User: The target is the peptidase M13 N-terminal domain-containing protein from Rotaria socialis.

Target sequence: MFTSRLGALAVFGIRTRFDENDPTIKRLELYPAGLSMEVTDYGEDDPISTARRAAFQIYIIEIMKLLAKDAGITDINVEDRAFTVANDVFTIEKFLADSLRRNPTTNVPRTTNLQEISAQFFFEFDRLISHELDDPEAISVLTPIYLTNNMYFTDAFELVTDLEKYTYNCLS

Starting nanobody, numbered sequentially along the chain: QVQLVETGGGLVQPGGSLRLSCTASGFDVSPYNMTWYRQAPGKQRELVAVIKADGSRSNYTDSVRGRFTISRDNTKNMVYLQMNSLKPEDTAVYYCNVFDSDSWGQGTQVTVSS

The predicted pose of the binder on its target:
């Protein structure tokens, strides 16, 4: 459960920015992040994009082989499992890239708060953000924050909640 | 033209109940998560409840959880908010919204007073 919430940070970033109306105030901003390549690299057919996708797959496979070796795993199926992980990672990142293609980021962020978006996206942002800040009193769940690209977050957190259900069911 | 019309508000005593309705015209609500918001005088608009497009899940702010129930009827292009055990703090103008829109209706006034 906690690991799934840390995995959610793979689909968005957290930063601060000055308030548009009062430059003495800094607010948290949640924004689309987590792609390993450019949005267009995931689907374009040009030779450069195709080469980048191939290099990305090879990179993930080599990392998984190294981790298996360091863990002492000598199973002859290690390469097949590495290939499966690489395909799964690409599939997830392509889904997010496709969402950004459908929903280009605008320069008008939404003002909201952690309580609202936790209810709205069916995900406990308040707990995740409190954990990341190392100080659970660093921000109230009602403190205004910025959310950039509302539709991206809808798509991303439908995926995140589906993956949590899948992982839970597989472990049970 | 996208239009959302809220109805069902009124004056009610504490502990009473109201059922709000949201009728959408100019678009189909069925692909979209739908929300209810409220705005009390002098305060910012705040989320009250959200329901997924297929009706499978709903969520609420803490102040209304257990008292309010959001629902939808996609065949009628409508969204509802059943409000039970109403408190003076629930007094506000209530709005429904499709989440990816800046379009707002006129809302419906709910007043809870003794």
């Amino acid at each position: 459960m906690f690991t799934s919430r840390l995995g959610a940070l793979a689909v968005f970033g957290i930063r601060t920015r000055f308030d548009e109306n009062d430059p003495t105030i800094k607010r948290l901003e949640l924004y689309p992040a987590g792609l390993s390549m450019e949005v267009t690299d995931y689907g374009e057919d040009d030779p450069i994009s195709t080469a980048r996708r191939a290099a990305f797959q090879i990179y993930i496979i080599e990392i998984m082989k190294l981790l298996a070796k360091d863990a002492g795993i000598t199973d002859i199926n290690v390469e097949d499992r590495a290939f499966t992980v690489a395909n799964d990672v690409f599939t997830i990142e392509k889904f997010l890239a496709d969402s950004l293609r459908r929903n280009p980021t605008t320069n008008v962020p939404r003002t909201t708060n952690l309580q609202e978006i936790s209810a709205q996206f069916f995900f406990e942002f308040d707990r995740l953000i409190s954990h990341e800040l190392d100080d659970p009193e660093a921000i109230s769940v009602l403190t205004p924050i910025y959310l950039t690209n509302n539709m991206y977050f809808t798509d991303a957190f439908e995926l995140v909640t589906d993956l949590e259900k899948y992982t839970y069911n597989c472990l049970s | 033209q996208v239009q959302l019309v809220e109805t069902g508000g009124g004056l009610v005593q504490p502990g009473g109940s109201l059922r709000l309705s949201c009728t959408a015209s100019g678009f189909d609500v069925s692909p979209y998560n739908m929300t209810w918001y409220r705005q009390a005088p002098g305060k910012q608009r705040e989320l009250v409840a959200v329901i997924k497009a297929d009706g499978s899940r709903s969520n609420y702010t803490d102040s209304v959880r257990g008292r309010f129930t959001i629902s939808r009827d996609n065949t009628k292009n409508m969204v509802y908010l059943q409000m039970n055990s109403l408190k003076p703090e629930d007094t506000a103008v209530y709005y429904c919204n499709v989440f990816d829109s800046d379009s707002w209706g006129q809302g419906t006034q709910v007043t809870v007073s003794s």

Advisor: Every outcome here is computed from a predicted structure, and nothing is measured.

User: If the binder carried R57Y and F99V, would binding get stronger?

Advisor: No, it is predicted to weaken greatly. Binder R57 originally rests against target F122, while F99 in CDR3 grazes target N150. The variant has no reliable placement, and neither mutation can be blamed alone.

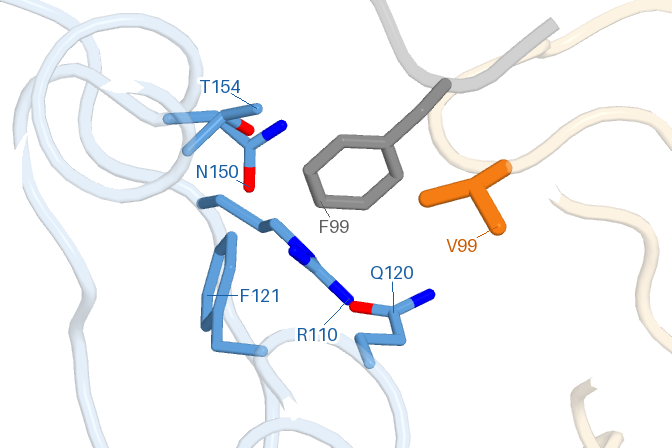
F99V near target R110, Q120 and N150, with the old side chain gray, the new one orange and target residues blue. Each close-up shows one of several predicted models, with close polar atoms joined by dashes; a bond that most other predictions lack is treated as absent in the text.

User: Do V50L, K52I, N59K and F99G together raise, lower or preserve binding?

Advisor: They lower predicted binding sharply. Binder V50, K52 and N59 in CDR2 all lie against target F122, and K52 forms a salt bridge with target E158. Disturbing this cluster may explain why no convincing complex emerges.

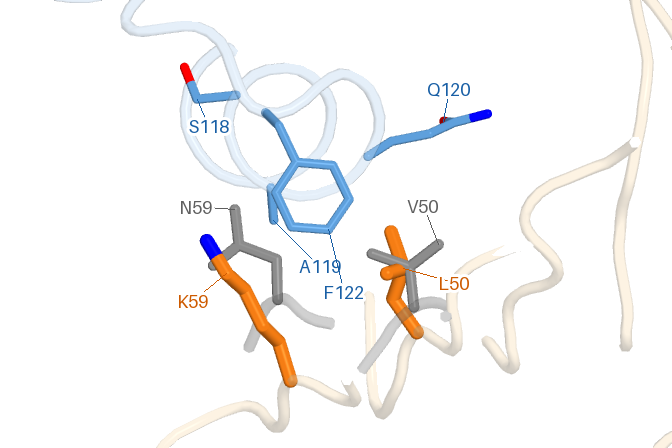
N59K and V50L near target A119, Q120 and F122.

User: Can K52Y with F99N be regarded as beneficial?

Advisor: No, the pair is predicted to be very detrimental. Tyrosine removes the positive charge facing target E158, and asparagine replaces a ring near target N150. Their new contacts are uncertain.

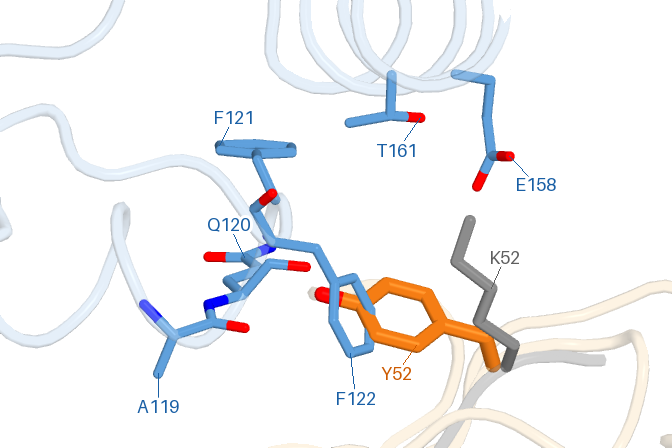
K52Y near target F122 and E158, with the variant overlaid on the earlier pose.

User: True or false: K52Y alone binds less tightly than the starting design.

Advisor: True, far less tightly in the prediction, so this mutation could account for the previous round by itself. Lysine offers a flexible hydrocarbon stem to target F122 and a charged tip to E158. A bulky ring probably fits poorly there.

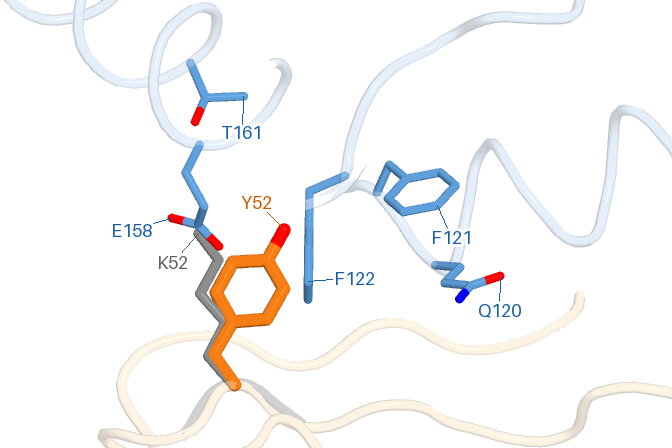
K52Y overlaid on the earlier pose, near target F122, E158 and T161.

User: Does R57S undermine what the starting design does well?

Advisor: No, predicted binding keeps pace, though the mutation is not kept. Serine still touches target F122, and binder D62 gains a hydrogen bond to target Q115. Binder K52 loses its salt bridge, suggesting that this bond is dispensable or can be offset.

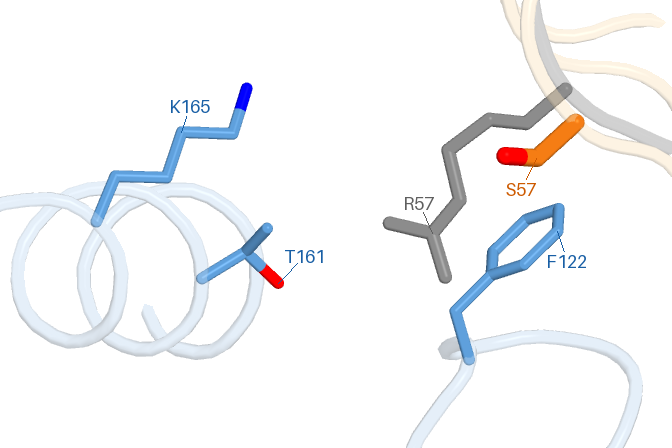
R57S near target F122, T161 and K165.

User: Would S58P make binding stronger?

Advisor: No, modelled binding becomes much weaker. Binder S58 only brushes target F122, so its contacts do not explain the loss. Proline restricts the backbone and may distort the surrounding CDR2 segment.

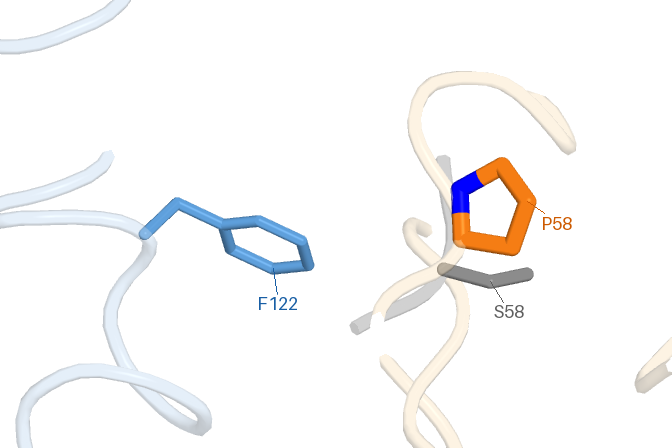
S58P beside target F122.

User: Does D100I raise, lower or preserve binding?

Advisor: It raises predicted binding and is carried forward. Binder D100 has no stable partner, whereas isoleucine settles against target N150 and M151, plausibly because its hydrocarbon suits methionine. Binder T35 and the F99 backbone also gain hydrogen bonds to target Q120 and R110 respectively, while binder L47 loses its backbone bond to target E116.

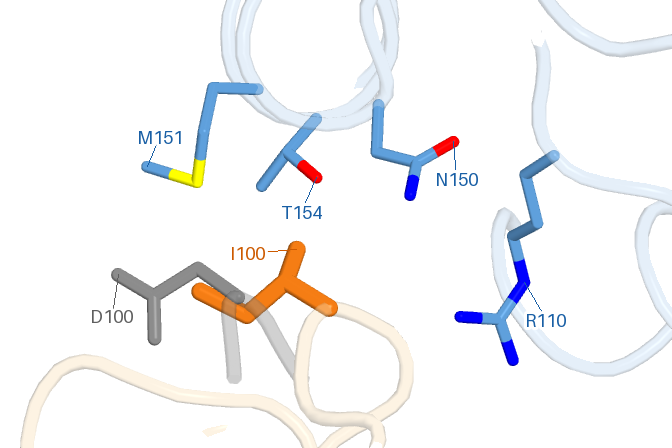
D100I near target N150, M151 and T154.

User: Is adding T35S and I100V beneficial?

Advisor: Yes, the pair is predicted to help, and both are kept. Binder S35 preserves the hydrogen bond to target Q120. Valine still lies against target N150 and M151 and adds a backbone hydrogen bond to N150, while binder D102 meets target R110. The smaller side chains may allow a closer fit, but their effects cannot be separated.

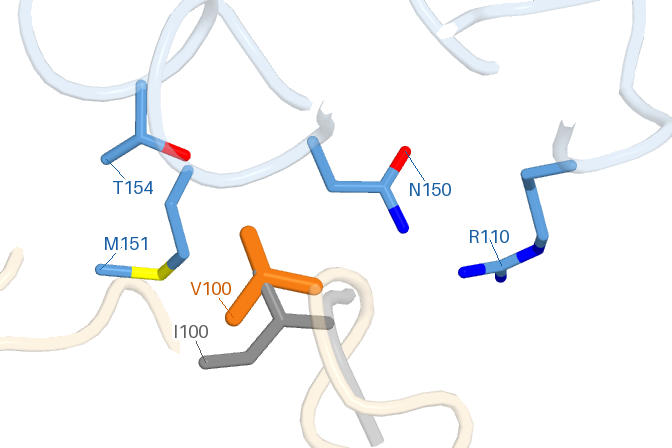
I100V near target R110, N150 and M151.

User: True or false: adding M34R, F99D, V100D and S101Y loosens binding.

Advisor: False; predicted binding is tighter, and all four are carried forward. Binder F99, by now nestled among target R110, E116, I117, Q120, F121 and L147, gives way to an aspartate that hydrogen bonds to Q120 and T154 and makes a backbone bond to N150. Binder Y101 leans on target R110 and N150, where serine had no lasting contact.

Binder D100 now only skims the target, R34 has no steady partner, and N33 gains a hydrogen bond to target E158 as several other bonds disappear. The new polar network and tyrosine may outweigh the lost packing, though no single mutation can take the credit.

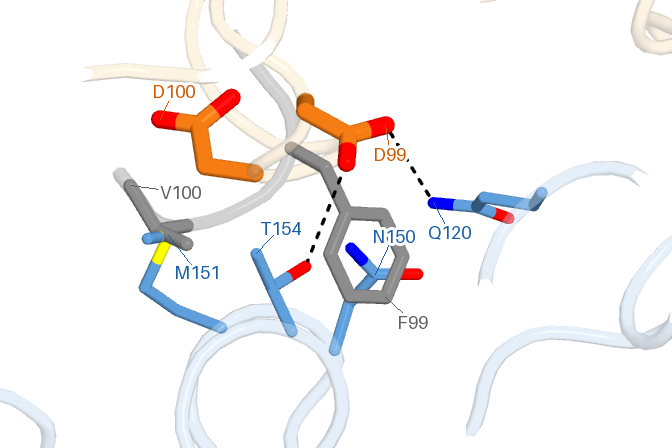
F99D and V100D near target Q120, N150, M151 and T154, with the old binder overlaid on the new pose.

User: Does S58W undermine the best design so far?

Advisor: No, it keeps pace in the prediction but is not adopted. Like serine, tryptophan hardly reaches target F122, so its bulk apparently goes unused.

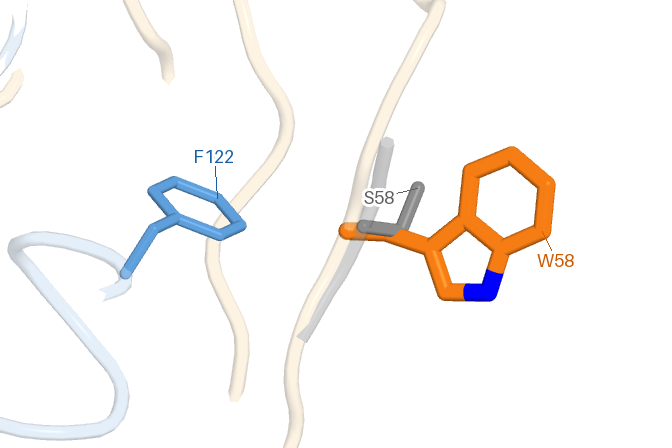
S58W beside target F122.

User: With R57W, D99E, D100E and Y101R, would binding get stronger?

Advisor: No, it is expected to weaken greatly, leaving no dependable placement. Lengthening binder D99 could misalign its hydrogen bonds, and R101 would bring a positive charge near target R110. Either explanation is tentative with four simultaneous changes.

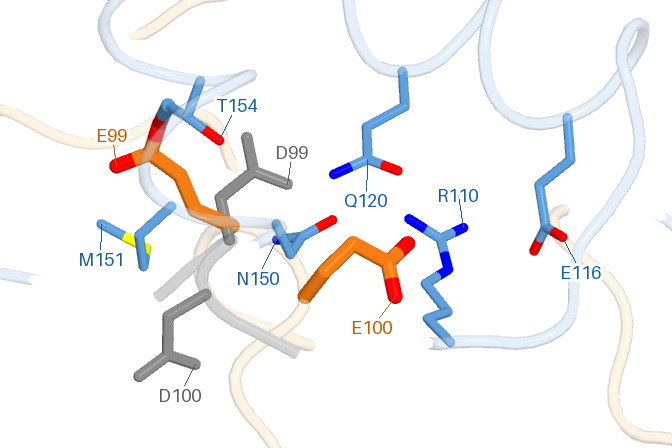
D99E and D100E near target Q120, N150 and T154.

User: Does R57K raise, lower or preserve binding?

Advisor: It preserves predicted binding and is not retained. Lysine, also long and positive, rests on target F122 as arginine does.

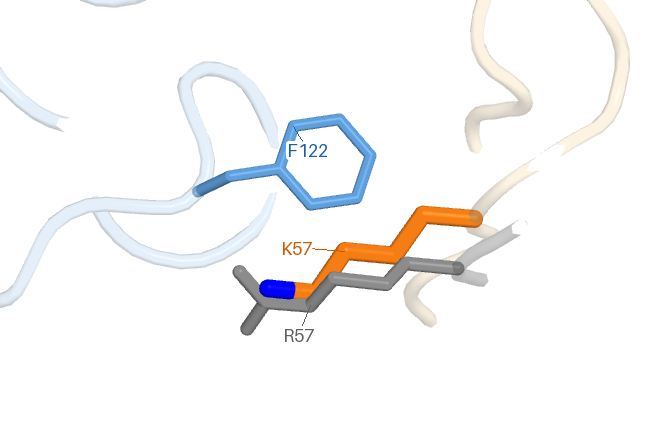
R57K beside target F122.

User: Can V50Q with N59L be considered beneficial?

Advisor: No, it is strongly detrimental in the prediction, and the binder sits differently. Binder Q50 loses valine's packing with target Q120 and takes over the hydrogen bond that binder N59 made to the target's A119 backbone. Leucine's side chain cannot make that bond and lies along target F122, F123 and E124. New contacts need not mean a better interface.

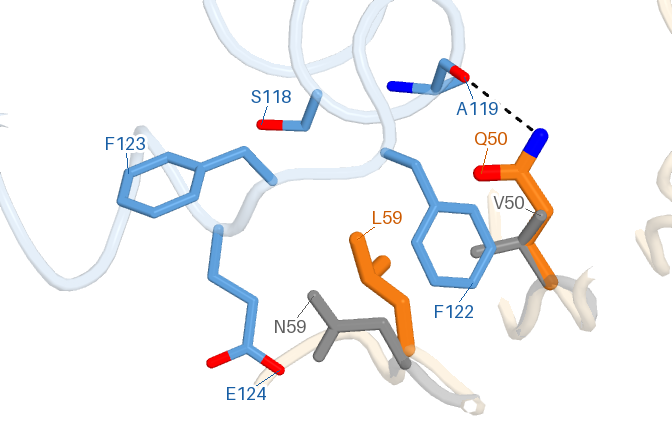
N59L and V50Q near target A119, F122, F123 and E124, with the old binder overlaid on the new pose.

User: True or false: a variant with K52H, D99H, D100E and Y101K binds less tightly than the best design so far.

Advisor: True, modelled binding is weaker. Binder H52 still touches target F122 but trades the E158 salt bridge for a hydrogen bond. Binder H99 bonds to target R110 in place of Q120, T154 and N150, and K101 loses tyrosine's contacts. Binder E100 gains packing and a hydrogen bond to target T154, apparently too little to compensate.

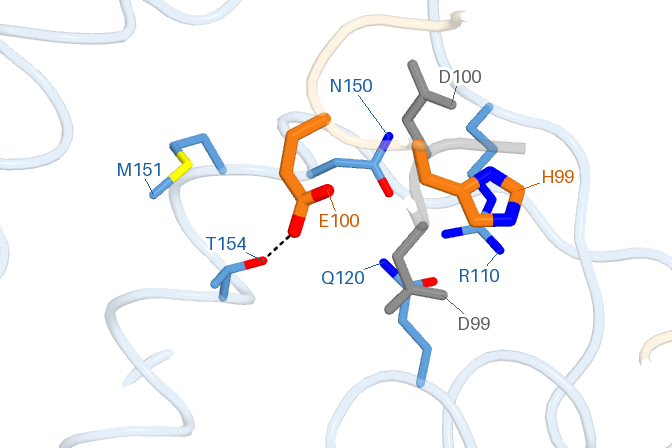
D99H and D100E near target R110, Q120 and T154, with the old binder overlaid on the new pose.

User: Do V50F and R57V undermine the best design so far?

Advisor: Yes, predicted binding falls steeply, and the variant cannot be placed reliably. Binder position 57 tolerates serine and lysine, so crowding by the new ring against target Q120 and F122 seems the likelier cause, though it is not isolated.

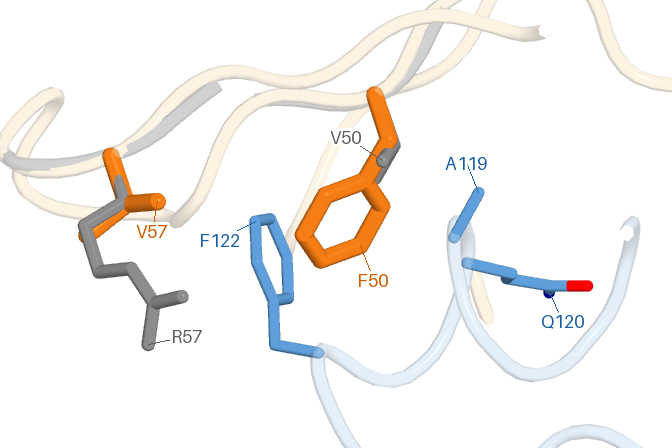
V50F and R57V overlaid on the earlier pose, near target A119, Q120 and F122.

User: Would V50W, K52Y, D99T and Y101E strengthen binding?

Advisor: No, computed binding is far weaker. Two large rings would flank target F122, and K52Y is already damaging alone in the starting design. Replacing binder D99 and Y101 may also cost contacts around target N150.

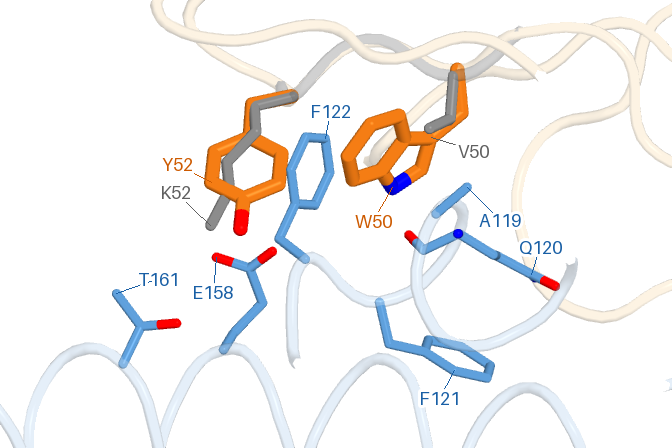
K52Y and V50W overlaid on the earlier pose, near target Q120, F122 and E158.

User: Do N33R and V50S raise, lower or preserve binding?

Advisor: They lower it greatly in the prediction, with no trustworthy arrangement remaining. Binder N33 hydrogen bonds to target E158, and arginine may be too long despite its complementary charge. Serine also offers target F122 less nonpolar surface than valine.

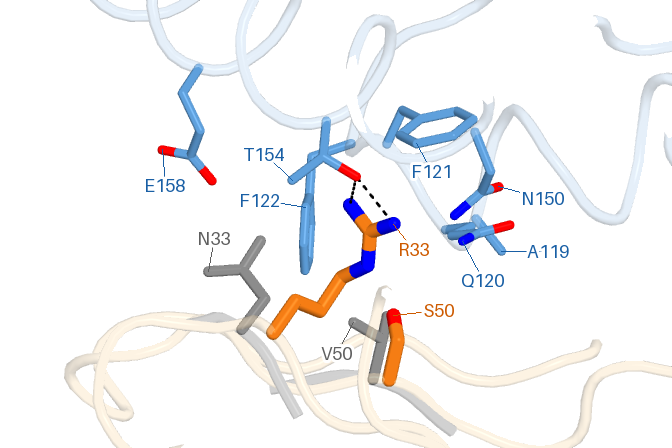
N33R and V50S near target Q120, F122 and E158.

User: Can S58D be regarded as beneficial?

Advisor: No, it is predicted to be inconsequential and is not kept. Aspartate grazes target F122 just as serine does, consistent with a position at the interface's edge.

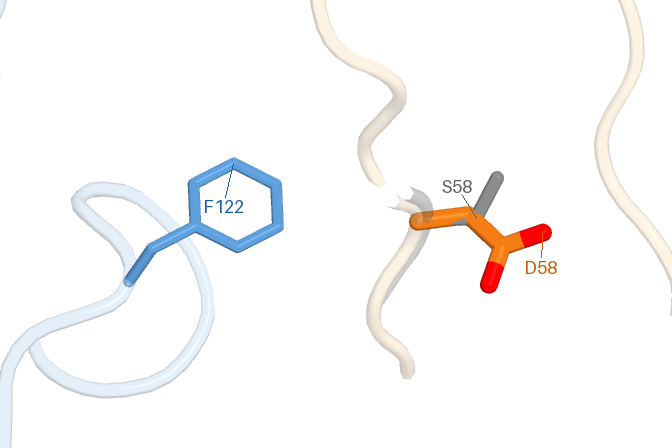
S58D beside target F122.

User: Which design is best overall, and what does this target want?

Advisor: The design from round nine is best, carrying M34R, T35S, F99D and S101Y, with position 100 back at aspartate. Its predicted binding is far better than the starting design's, with moderate confidence in the interface.

Final sequence: QVQLVETGGGLVQPGGSLRLSCTASGFDVSPYNRSWYRQAPGKQRELVAVIKADGSRSNYTDSVRGRFTISRDNTKNMVYLQMNSLKPEDTAVYYCNVDDYDSWGQGTQVTVSS

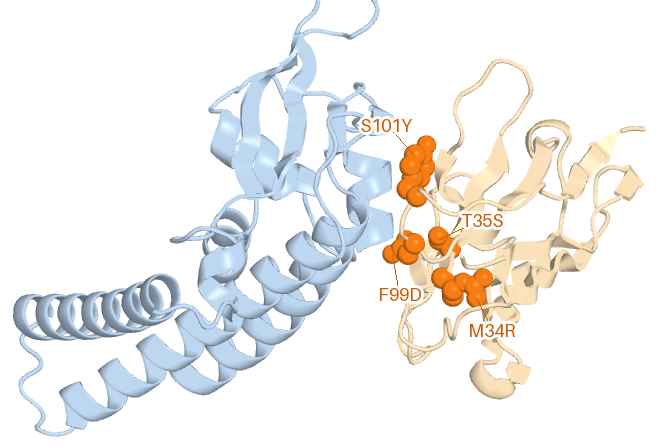
The final complex, with the target pale blue, the binder pale orange and side chains that differ from the start as orange spheres.

The predictions favor surrounding target F122 with a compact, nonpolar binder V50, a flexible, positive K52 that reaches target E158, and an N59 that bonds to the target's A119 backbone. In CDR3, they favor a short polar D99 facing target Q120 and T154 combined with an aromatic Y101 against target R110 and N150. Binder N33, Y37, L47 and D62 supply supporting hydrogen bonds.

Binder position 57 accepts serine or lysine, and 58 accepts tryptophan or aspartate, without gain. The clearest things to avoid are tyrosine at 52 and proline at 58. Every replacement of V50 also fares poorly, although always alongside other mutations.